Target sequence, a DUF86 domain-containing protein from Actinomycetes: MSPFSRTAIEIITEALEHFDIAISHSERDLSDQIVIDAIAMRLSAGVEALGALDPDIRAHLLGSQWPKMRGMRNRIAHDYGFIDDAIVRQTVLVNLPPVVEALRTWNET

Starting sequence of the 90-residue minibinder: SLFNFWWDSPEIILEGAELYTELVEEFGEGSEEVRERVKERLGELILEKMKEDGDDEEVTEEELAEFVDKYYDIFLEAFEKYYERKKAQQ

Modelled complex:
Amino acid sequence: MSPFSRTAIEIITEALEHFDIAISHSERDLSDQIVIDAIAMRLSAGVEALGALDPDIRAHLLGSQWPKMRGMRNRIAHDYGFIDDAIVRQTVLVNLPPVVEALRTWNET
Amino acid sequence: SLFNFWWDSPEIILEGAELYTELVEEFGEGSEEVRERVKERLGELILEKMKEDGDDEEVTEEELAEFVDKYYDIFLEAFEKYYERKKAQQ
Repeated sequence: MSPFSRTAIEIITEALEHFDIAISHSERDLSDQIVIDAIAMRLSAGVEALGALDPDIRAHLLGSQWPKMRGMRNRIAHDYGFIDDAIVRQTVLVNLPPVVEALRTWNET
Repeated sequence: SLFNFWWDSPEIILEGAELYTELVEEFGEGSEEVRERVKERLGELILEKMKEDGDDEEVTEEELAEFVDKYYDIFLEAFEKYYERKKAQQ
């Protein structure tokens, strides 16, 4: 075992820190571009953090959601347009909360 | 499941916005006709994407319709912005 490997708990905690901030921002005015941009950055950072997670643990927790989350992150990084604002809103309001619950539950058990 | 769907599907939103624009020019903003036709088309596109992704197991028409109802209002601002941009390009 590498002494420099991070544990799954440490990785998930980092992702949750970003995702919790994204959800907190979503309580603000979502027509404000600064708010949407801040959410997009946090979504991207949280998904990036999950990229370091052990693939077997990640598959168990996220299943088919993982490729979709990675696809969203890649789109934000390379191809961001104002239609992607709608994807960001839907992600933080609809898709992300159940993911946060699954991640938090795993860390607590 | 339907909540797996949206992480990476901006093309569906773009197609919805294009249809919204066409229908608004015909029926007017705020028209129930626009709302219902765009929702129907979004449902078709969502189901097609789910089949492509292998996620279409046991999705009922009722579950899809409920999802689209919730989803339409979230994206309506984007549809309106798209329409205004297209109008300005004329």

The site on the target is mostly helical. It offers nonpolar side chains (M69, F82, I83, A86, I87, L93, V94) among polar and charged ones (Q65, K68, R89, Q90, N95), with S31 on a loop. All structures and binding outcomes here are computed predictions, not measurements. Each variant is compared with the parent sequence, the best design up to that point, and every mutation is in the binder.

In helix 3, I74 grazes target R89, Q90 and V94, while F75 rests on target A86, I87 and Q90. If I74→T and F75→Y were the only changes, would binding stay the same?

Prediction: No, it would decrease. No reliable bound arrangement emerges, and the effects of the two new hydroxyl groups cannot be separated.

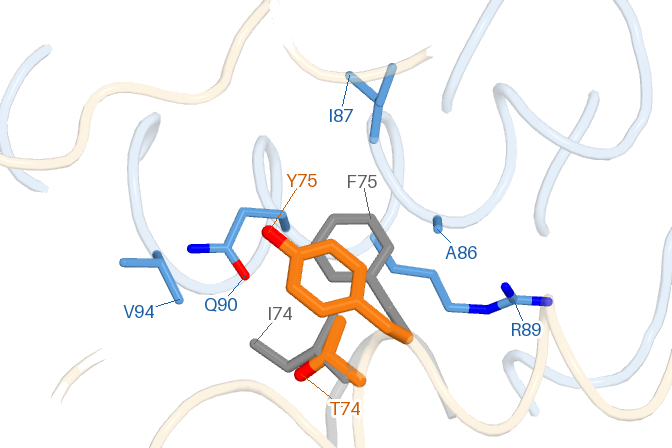
I74→T and F75→Y, with old side chains in gray, new ones in orange, and target A86, I87, R89, Q90 and V94 in blue. These views use one predicted model apiece and draw its polar contacts as dashes; the text counts only contacts that most of the models share.

Loop residue W6 lies against target Q90. Does W6→L help or harm binding?

Prediction: It harms it. The new contacts are uncertain, but leucine may be too small to replace the broad indole ring.

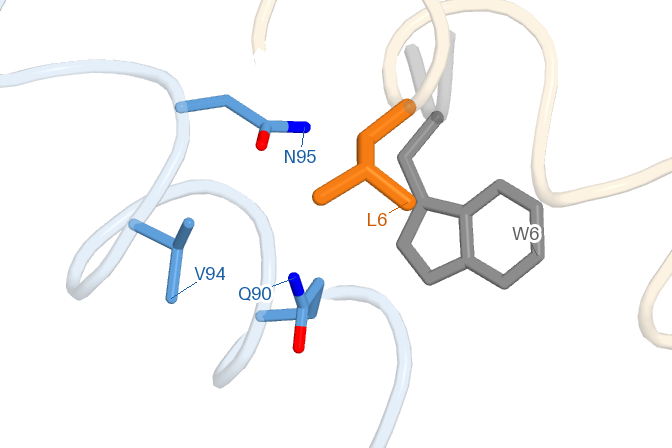
W6→L beside target Q90, V94 and N95.

Loop residue D55 has no consistent target partner, and E77 in helix 3 touches target S31. Is a variant with D55→L and E77→T worth pursuing?

Prediction: No, it is expected to bind worse. Its placement is unresolved. Position 77 is the likelier cause because it sits at the interface, though either mutation could contribute.

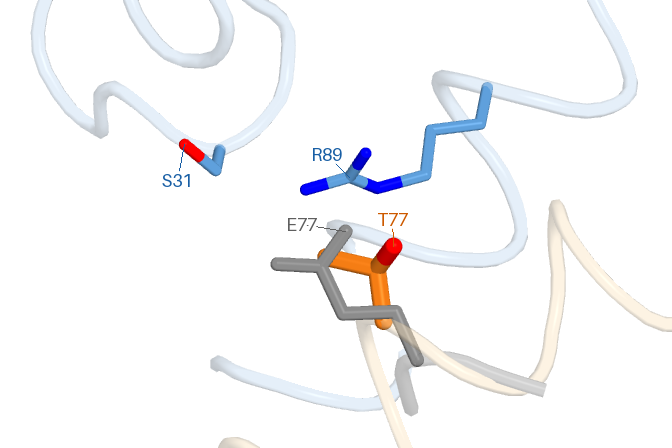
E77→T near target S31 and R89.

I13 in helix 1 leans on target I83. Would I13→L, together with D55→H in the loop, disrupt binding?

Prediction: Yes, modelled binding weakens. Leucine keeps the nonpolar character but branches differently. Without a dependable complex, the contacts do not explain the loss.

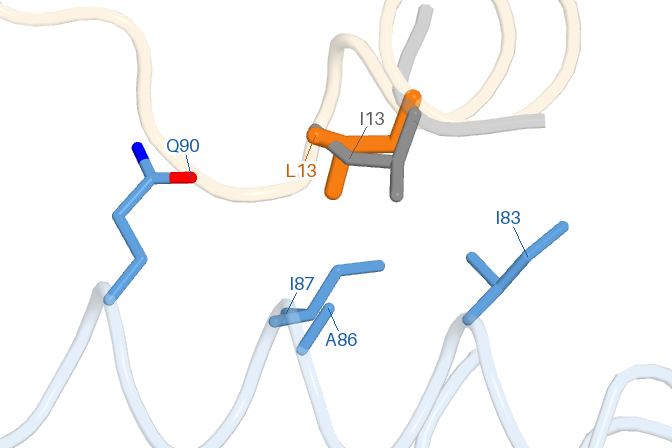
I13→L with target I83, A86, I87 and Q90.

While W6 meets target Q90, its loop neighbour W7 nestles among target K68, M69, M72, T91 and N95. Is the version with W6→L and W7→V a better binder than the parent sequence?

Prediction: No, it is computed to be a poorer one, with no clear docking position. W6→L is unfavorable alone, so this says little about valine.

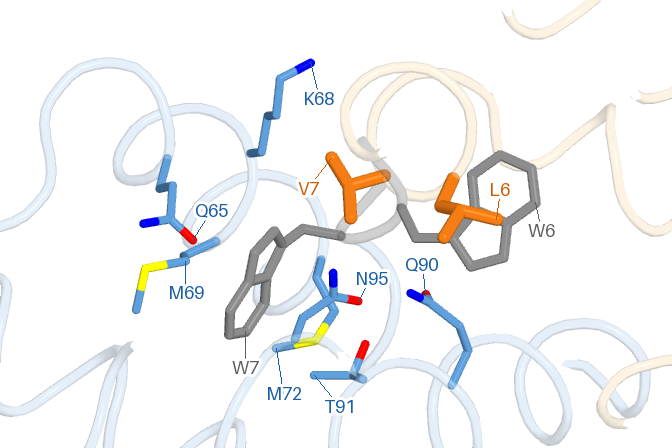
W6→L and W7→V laid onto the parent's pose, near target K68, M69, M72, Q90 and N95.

Loop residue F3 makes a backbone hydrogen bond with target N95. If F3→Q were the only difference, would binding hold steady?

Prediction: No, it would fall, and the bound geometry is uncertain. A backbone bond needs no particular side chain, so that contact does not account for the result.

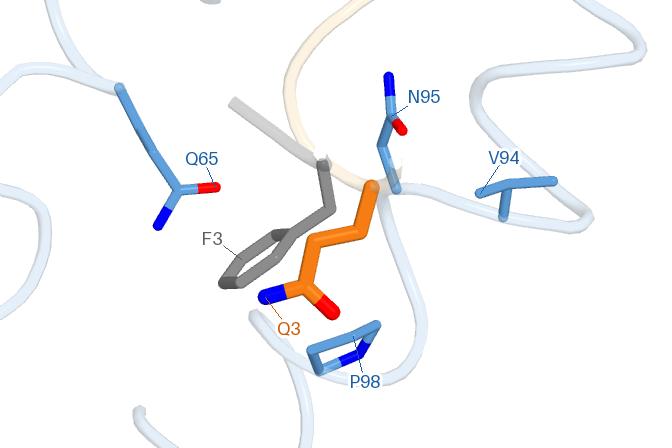
F3→Q beside target Q65, V94, N95 and P98.

Return to F75, seated on target A86, I87 and Q90. Does F75→W help or hurt?

Prediction: It helps, and the variant becomes the parent sequence. W75 forms a hydrogen bond with target Q90. Tryptophan stays aromatic while adding a ring NH donor, which plausibly explains the gain.

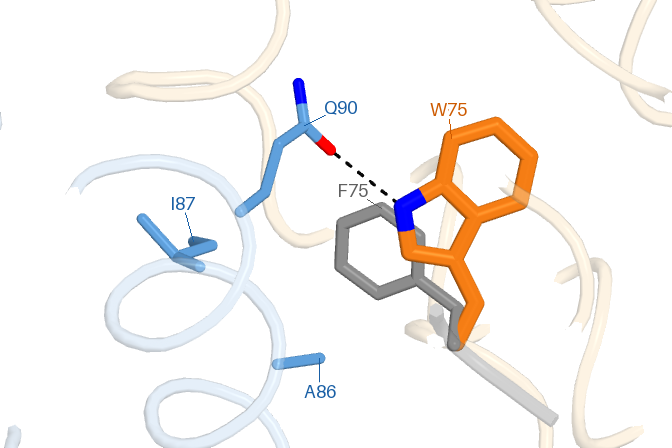
F75→W against target A86, I87 and Q90.

F3 now also touches target V94, and W7 adds a hydrogen bond with target N95 to its packing. Is the combination of F3→S and W7→L worth taking further?

Prediction: No, predicted binding is far worse. No trustworthy complex forms. Removing both rings may leave the loop poorly supported in this parent.

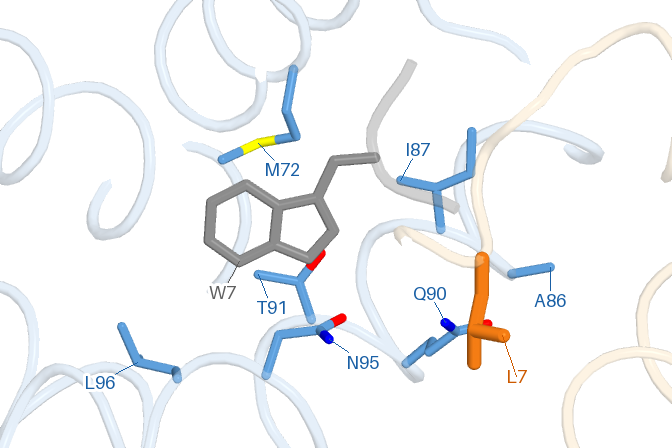
W7→L laid onto the parent's pose, near target M72, I87, Q90, T91 and N95.

W75 holds its hydrogen bond to target Q90. Would W75→K disrupt binding?

Prediction: Yes, severely, and the binder's position becomes unclear. Lysine can donate hydrogen bonds too, but a flexible, charged chain is probably a poor substitute for a ring beside target A86 and I87.

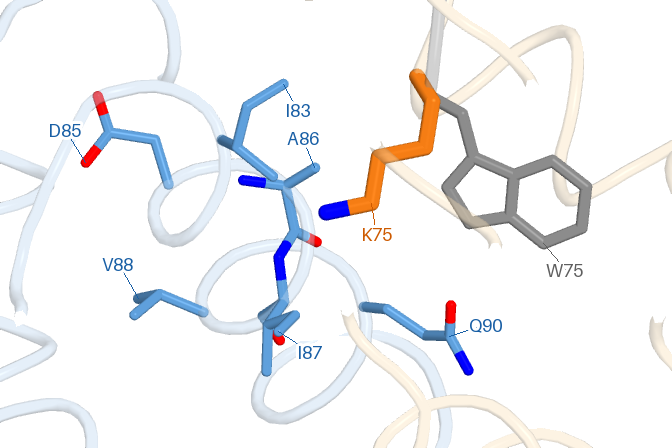
W75→K superimposed on the parent's pose, with target A86, I87 and Q90.

Loop residue F5 only brushes target K68, while I74 now sits against target R89 and L93. Do F5→E and I74→M make a better binder?

Prediction: No, a much poorer one is expected. With no settled structure, either the new charge in the loop or the more flexible side chain on helix 3 could be responsible.

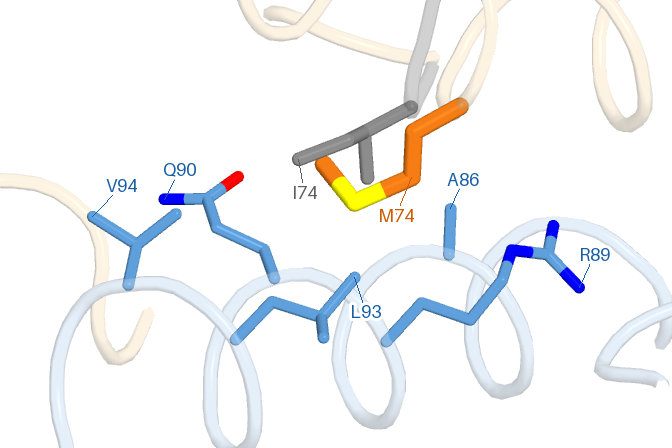
I74→M among target R89, Q90, L93 and V94.

E77 touches target S31 and forms a salt bridge with target R89. With E77→K as the sole change, would binding remain the same?

Prediction: No, it would drop sharply. The new contacts are unresolved, but reversing the charge likely turns attraction to target R89 into repulsion. The earlier variant containing E77→T also removes this acid.

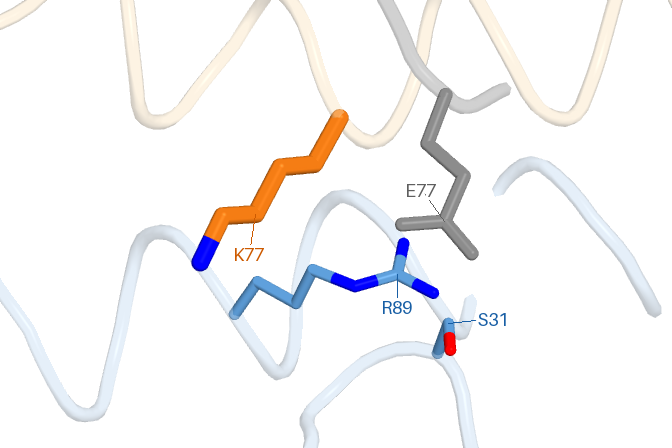
E77→K facing target S31 and R89.

Y71 in helix 3 rests on target V94. Is Y71→L helpful or harmful?

Prediction: Helpful, and it joins the parent sequence. L71 lies against target Q90, binder A78 gains contact with target A86, and binder K81 leaves target F82. The smaller side chain may let helix 3 settle differently along the site.

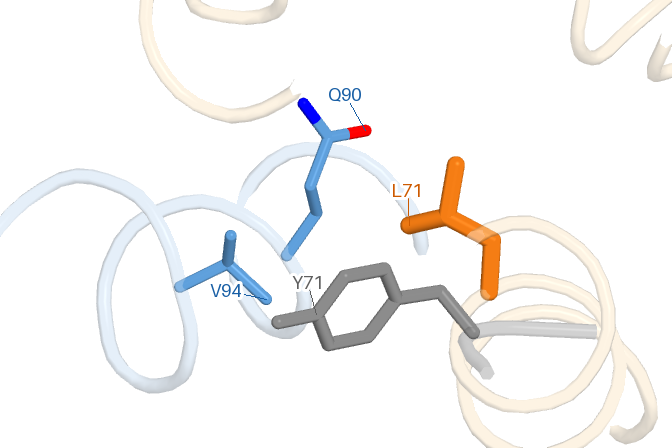
Y71→L near target Q90 and V94.

F3 now contacts target V94 and P98 and keeps its backbone bond, while W75 touches target A86 and bonds to Q90. Is the variant with F3→S and W75→F worth pursuing?

Prediction: Not for binding, which is computed to be about the same, so the parent stays. S3 retains the backbone bond to target N95, and F75 covers target A86 and Q90 without a hydrogen bond. Binder I74 gains target Q90, while binder K81 trades polar links with target Q33 and D85 for contact with target F82. These shifts may offset one another.

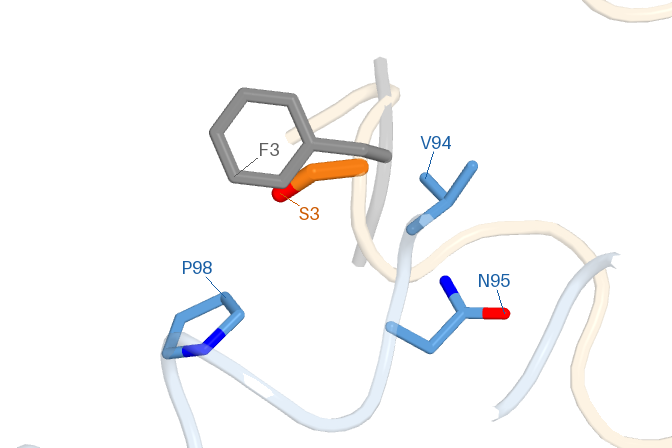
F3→S beside target V94, N95 and P98.

I74 still fits against target R89 and L93. Would I74→W disturb binding?

Prediction: Yes, greatly. No convincing arrangement appears, perhaps because the indole is too bulky here. The variants carrying threonine or methionine at this position also lose ground, though each has a second mutation.

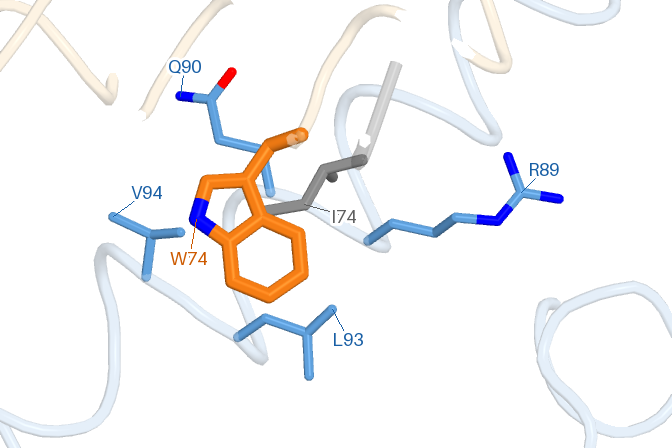
I74→W with target R89, Q90, L93 and V94.

W7 bonds to target Q65 and fills the patch around target M69, M72 and T91, while W75 engages target A86 and Q90. Does the version with W7→Y and W75→Q outperform the parent sequence?

Prediction: No, its modelled binding is far weaker and its placement uncertain. Losing the ring at position 75 would fit the lysine result, but the loop mutation may share the blame.

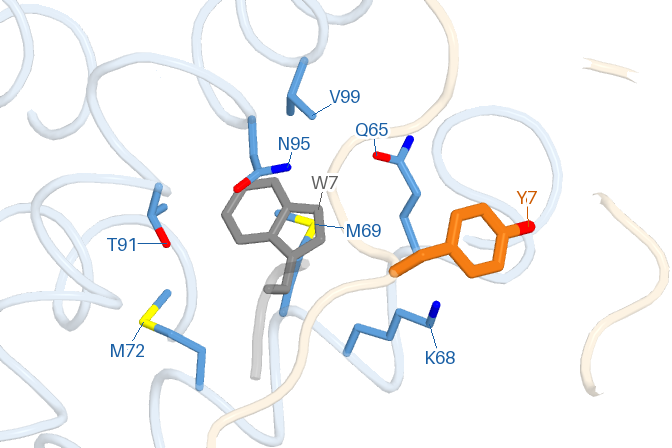
W7→Y laid onto the parent's pose, among target Q65, K68, M69, M72, T91 and N95.

F3 remains against target V94 and P98, and W75 against target A86 and Q90. If F3→Q and W75→Y were the only differences, would binding be unchanged?

Prediction: No, it would increase, and both mutations are kept. Q3 touches target P98, and Y75 both presses on and hydrogen bonds to target Q90. Binder W6 gains contact with target Q65, and binder E77 a hydrogen bond to target S31, while binder L14 leaves target I83. Tyrosine's ring and donor probably suit this spot, though neither mutation is isolated. Both appear in earlier unfavorable variants, F3→Q on its own, so context seems to matter.

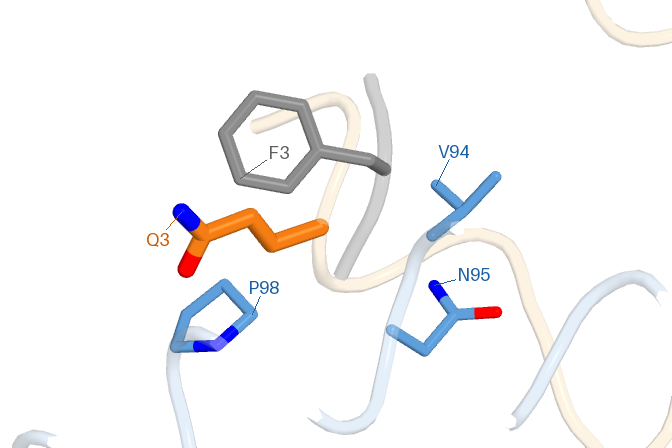
F3→Q near target V94, N95 and P98.

I13 now lies on target I83, A86 and I87. Does I13→R help or harm?

Prediction: It harms binding badly. The complex is ill defined, and a likely reason is the cost of pulling a charged group out of water onto a nonpolar patch.

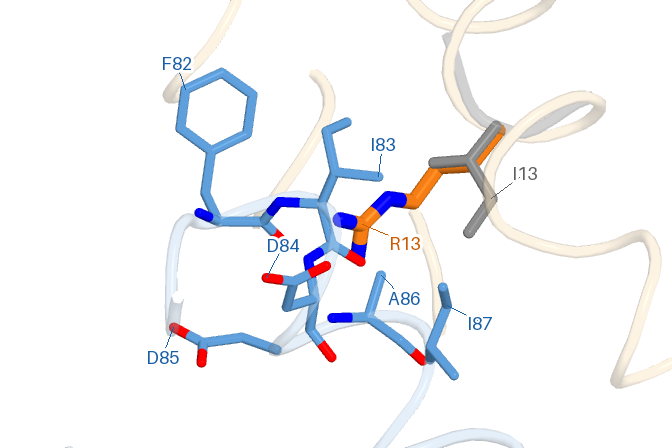
I13→R superimposed on the parent's pose, near target F82, I83, A86 and I87.

In the current parent, W7 only skims target I87 and N95, and D53 in helix 2 forms a salt bridge with target K68. Are W7→L and D53→E worth pursuing together?

Prediction: Yes, predicted binding is far better, and both carry forward. L7 sits on target I87 and Q90, while E53 keeps the salt bridge and also lies along target K68. Binder Q3 gains a backbone bond to target N95, and binder P10 and L14 reach target I83. Leucine may fit where tryptophan has lost its hold, and glutamate's extra methylene may improve its reach, but the credit cannot be divided.

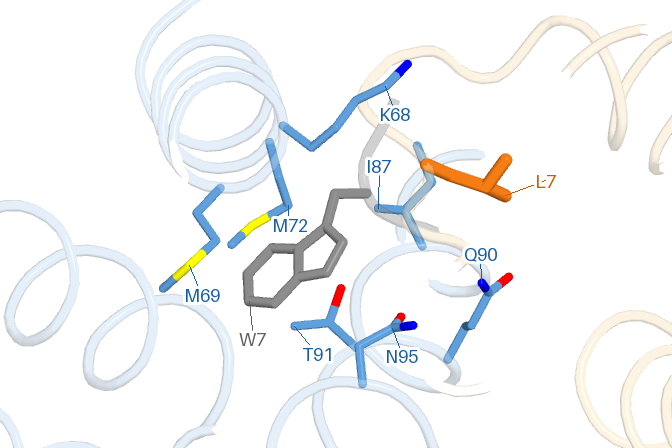
W7→L with target K68, M69, I87, Q90 and N95.

Loop residue D8 rests against target G71. Would D8→P disrupt binding?

Prediction: Yes, strongly. P8 meets target I87 and Q90 instead, while binder Q3, L7 and R85 lose their contacts with target P98, Q90 and F82, respectively. Proline restricts the backbone and lacks an amide hydrogen, so it probably reshapes the loop.

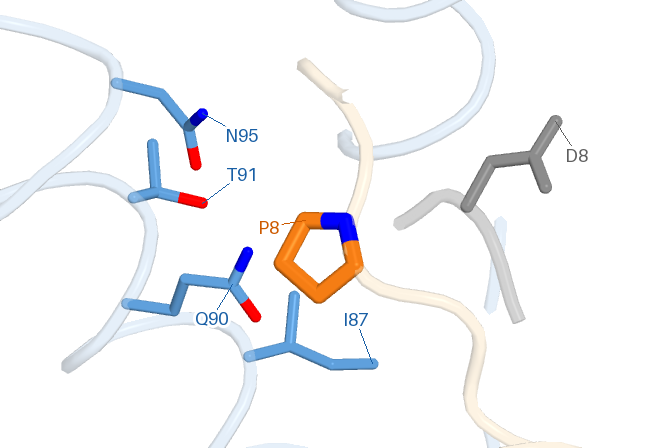
D8→P with the old binder laid onto the new pose, near target I87, Q90, T91 and N95.

The best design overall carries F3→Q, W7→L, D53→E, Y71→L and F75→Y, and it is predicted to bind far better than the start, with a confidently modelled interface.

Final sequence: SLQNFWLDSPEIILEGAELYTELVEEFGEGSEEVRERVKERLGELILEKMKEEGDDEEVTEEELAEFVDKLYDIYLEAFEKYYERKKAQQ

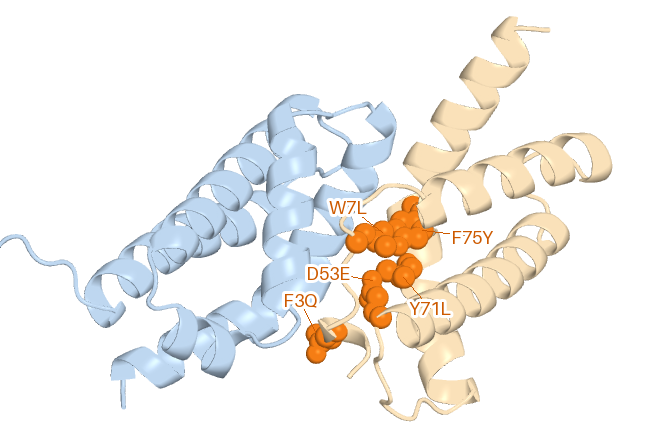
The final complex, with the target in pale blue, the binder in pale orange, and side chains that differ from the start as orange spheres.

For this target, the predictions favor a binder loop that combines backbone hydrogen bonds with nonpolar packing. Binder Q3 and F5 make such bonds with target N95, and F5 also with target Q90. A large ring suits position 6, where W6 ends up against target K68, M69, T91 and N95, a surface W7 initially occupies. In that arrangement, leucine at position 7 covers target I87.

On the helices, the predictions favor isoleucine at 13 for the patch around target I83, leucine at 71, and isoleucine at 74 against target R89 and L93. Position 75 does best with an aromatic ring, perhaps helped by a hydrogen bond to target Q90. Glutamates at 53 and 77 complement target K68 and R89. Binder K81, Y82 and R85 surround target F82, though no variant tests them.

The predictions argue against positive charge at 13, 75 or 77, tryptophan at 74, leucine at 6 and proline at 8. Mutations at 3 and 7 are best judged with the rest of the sequence, since the same substitution appears in both favorable and unfavorable variants.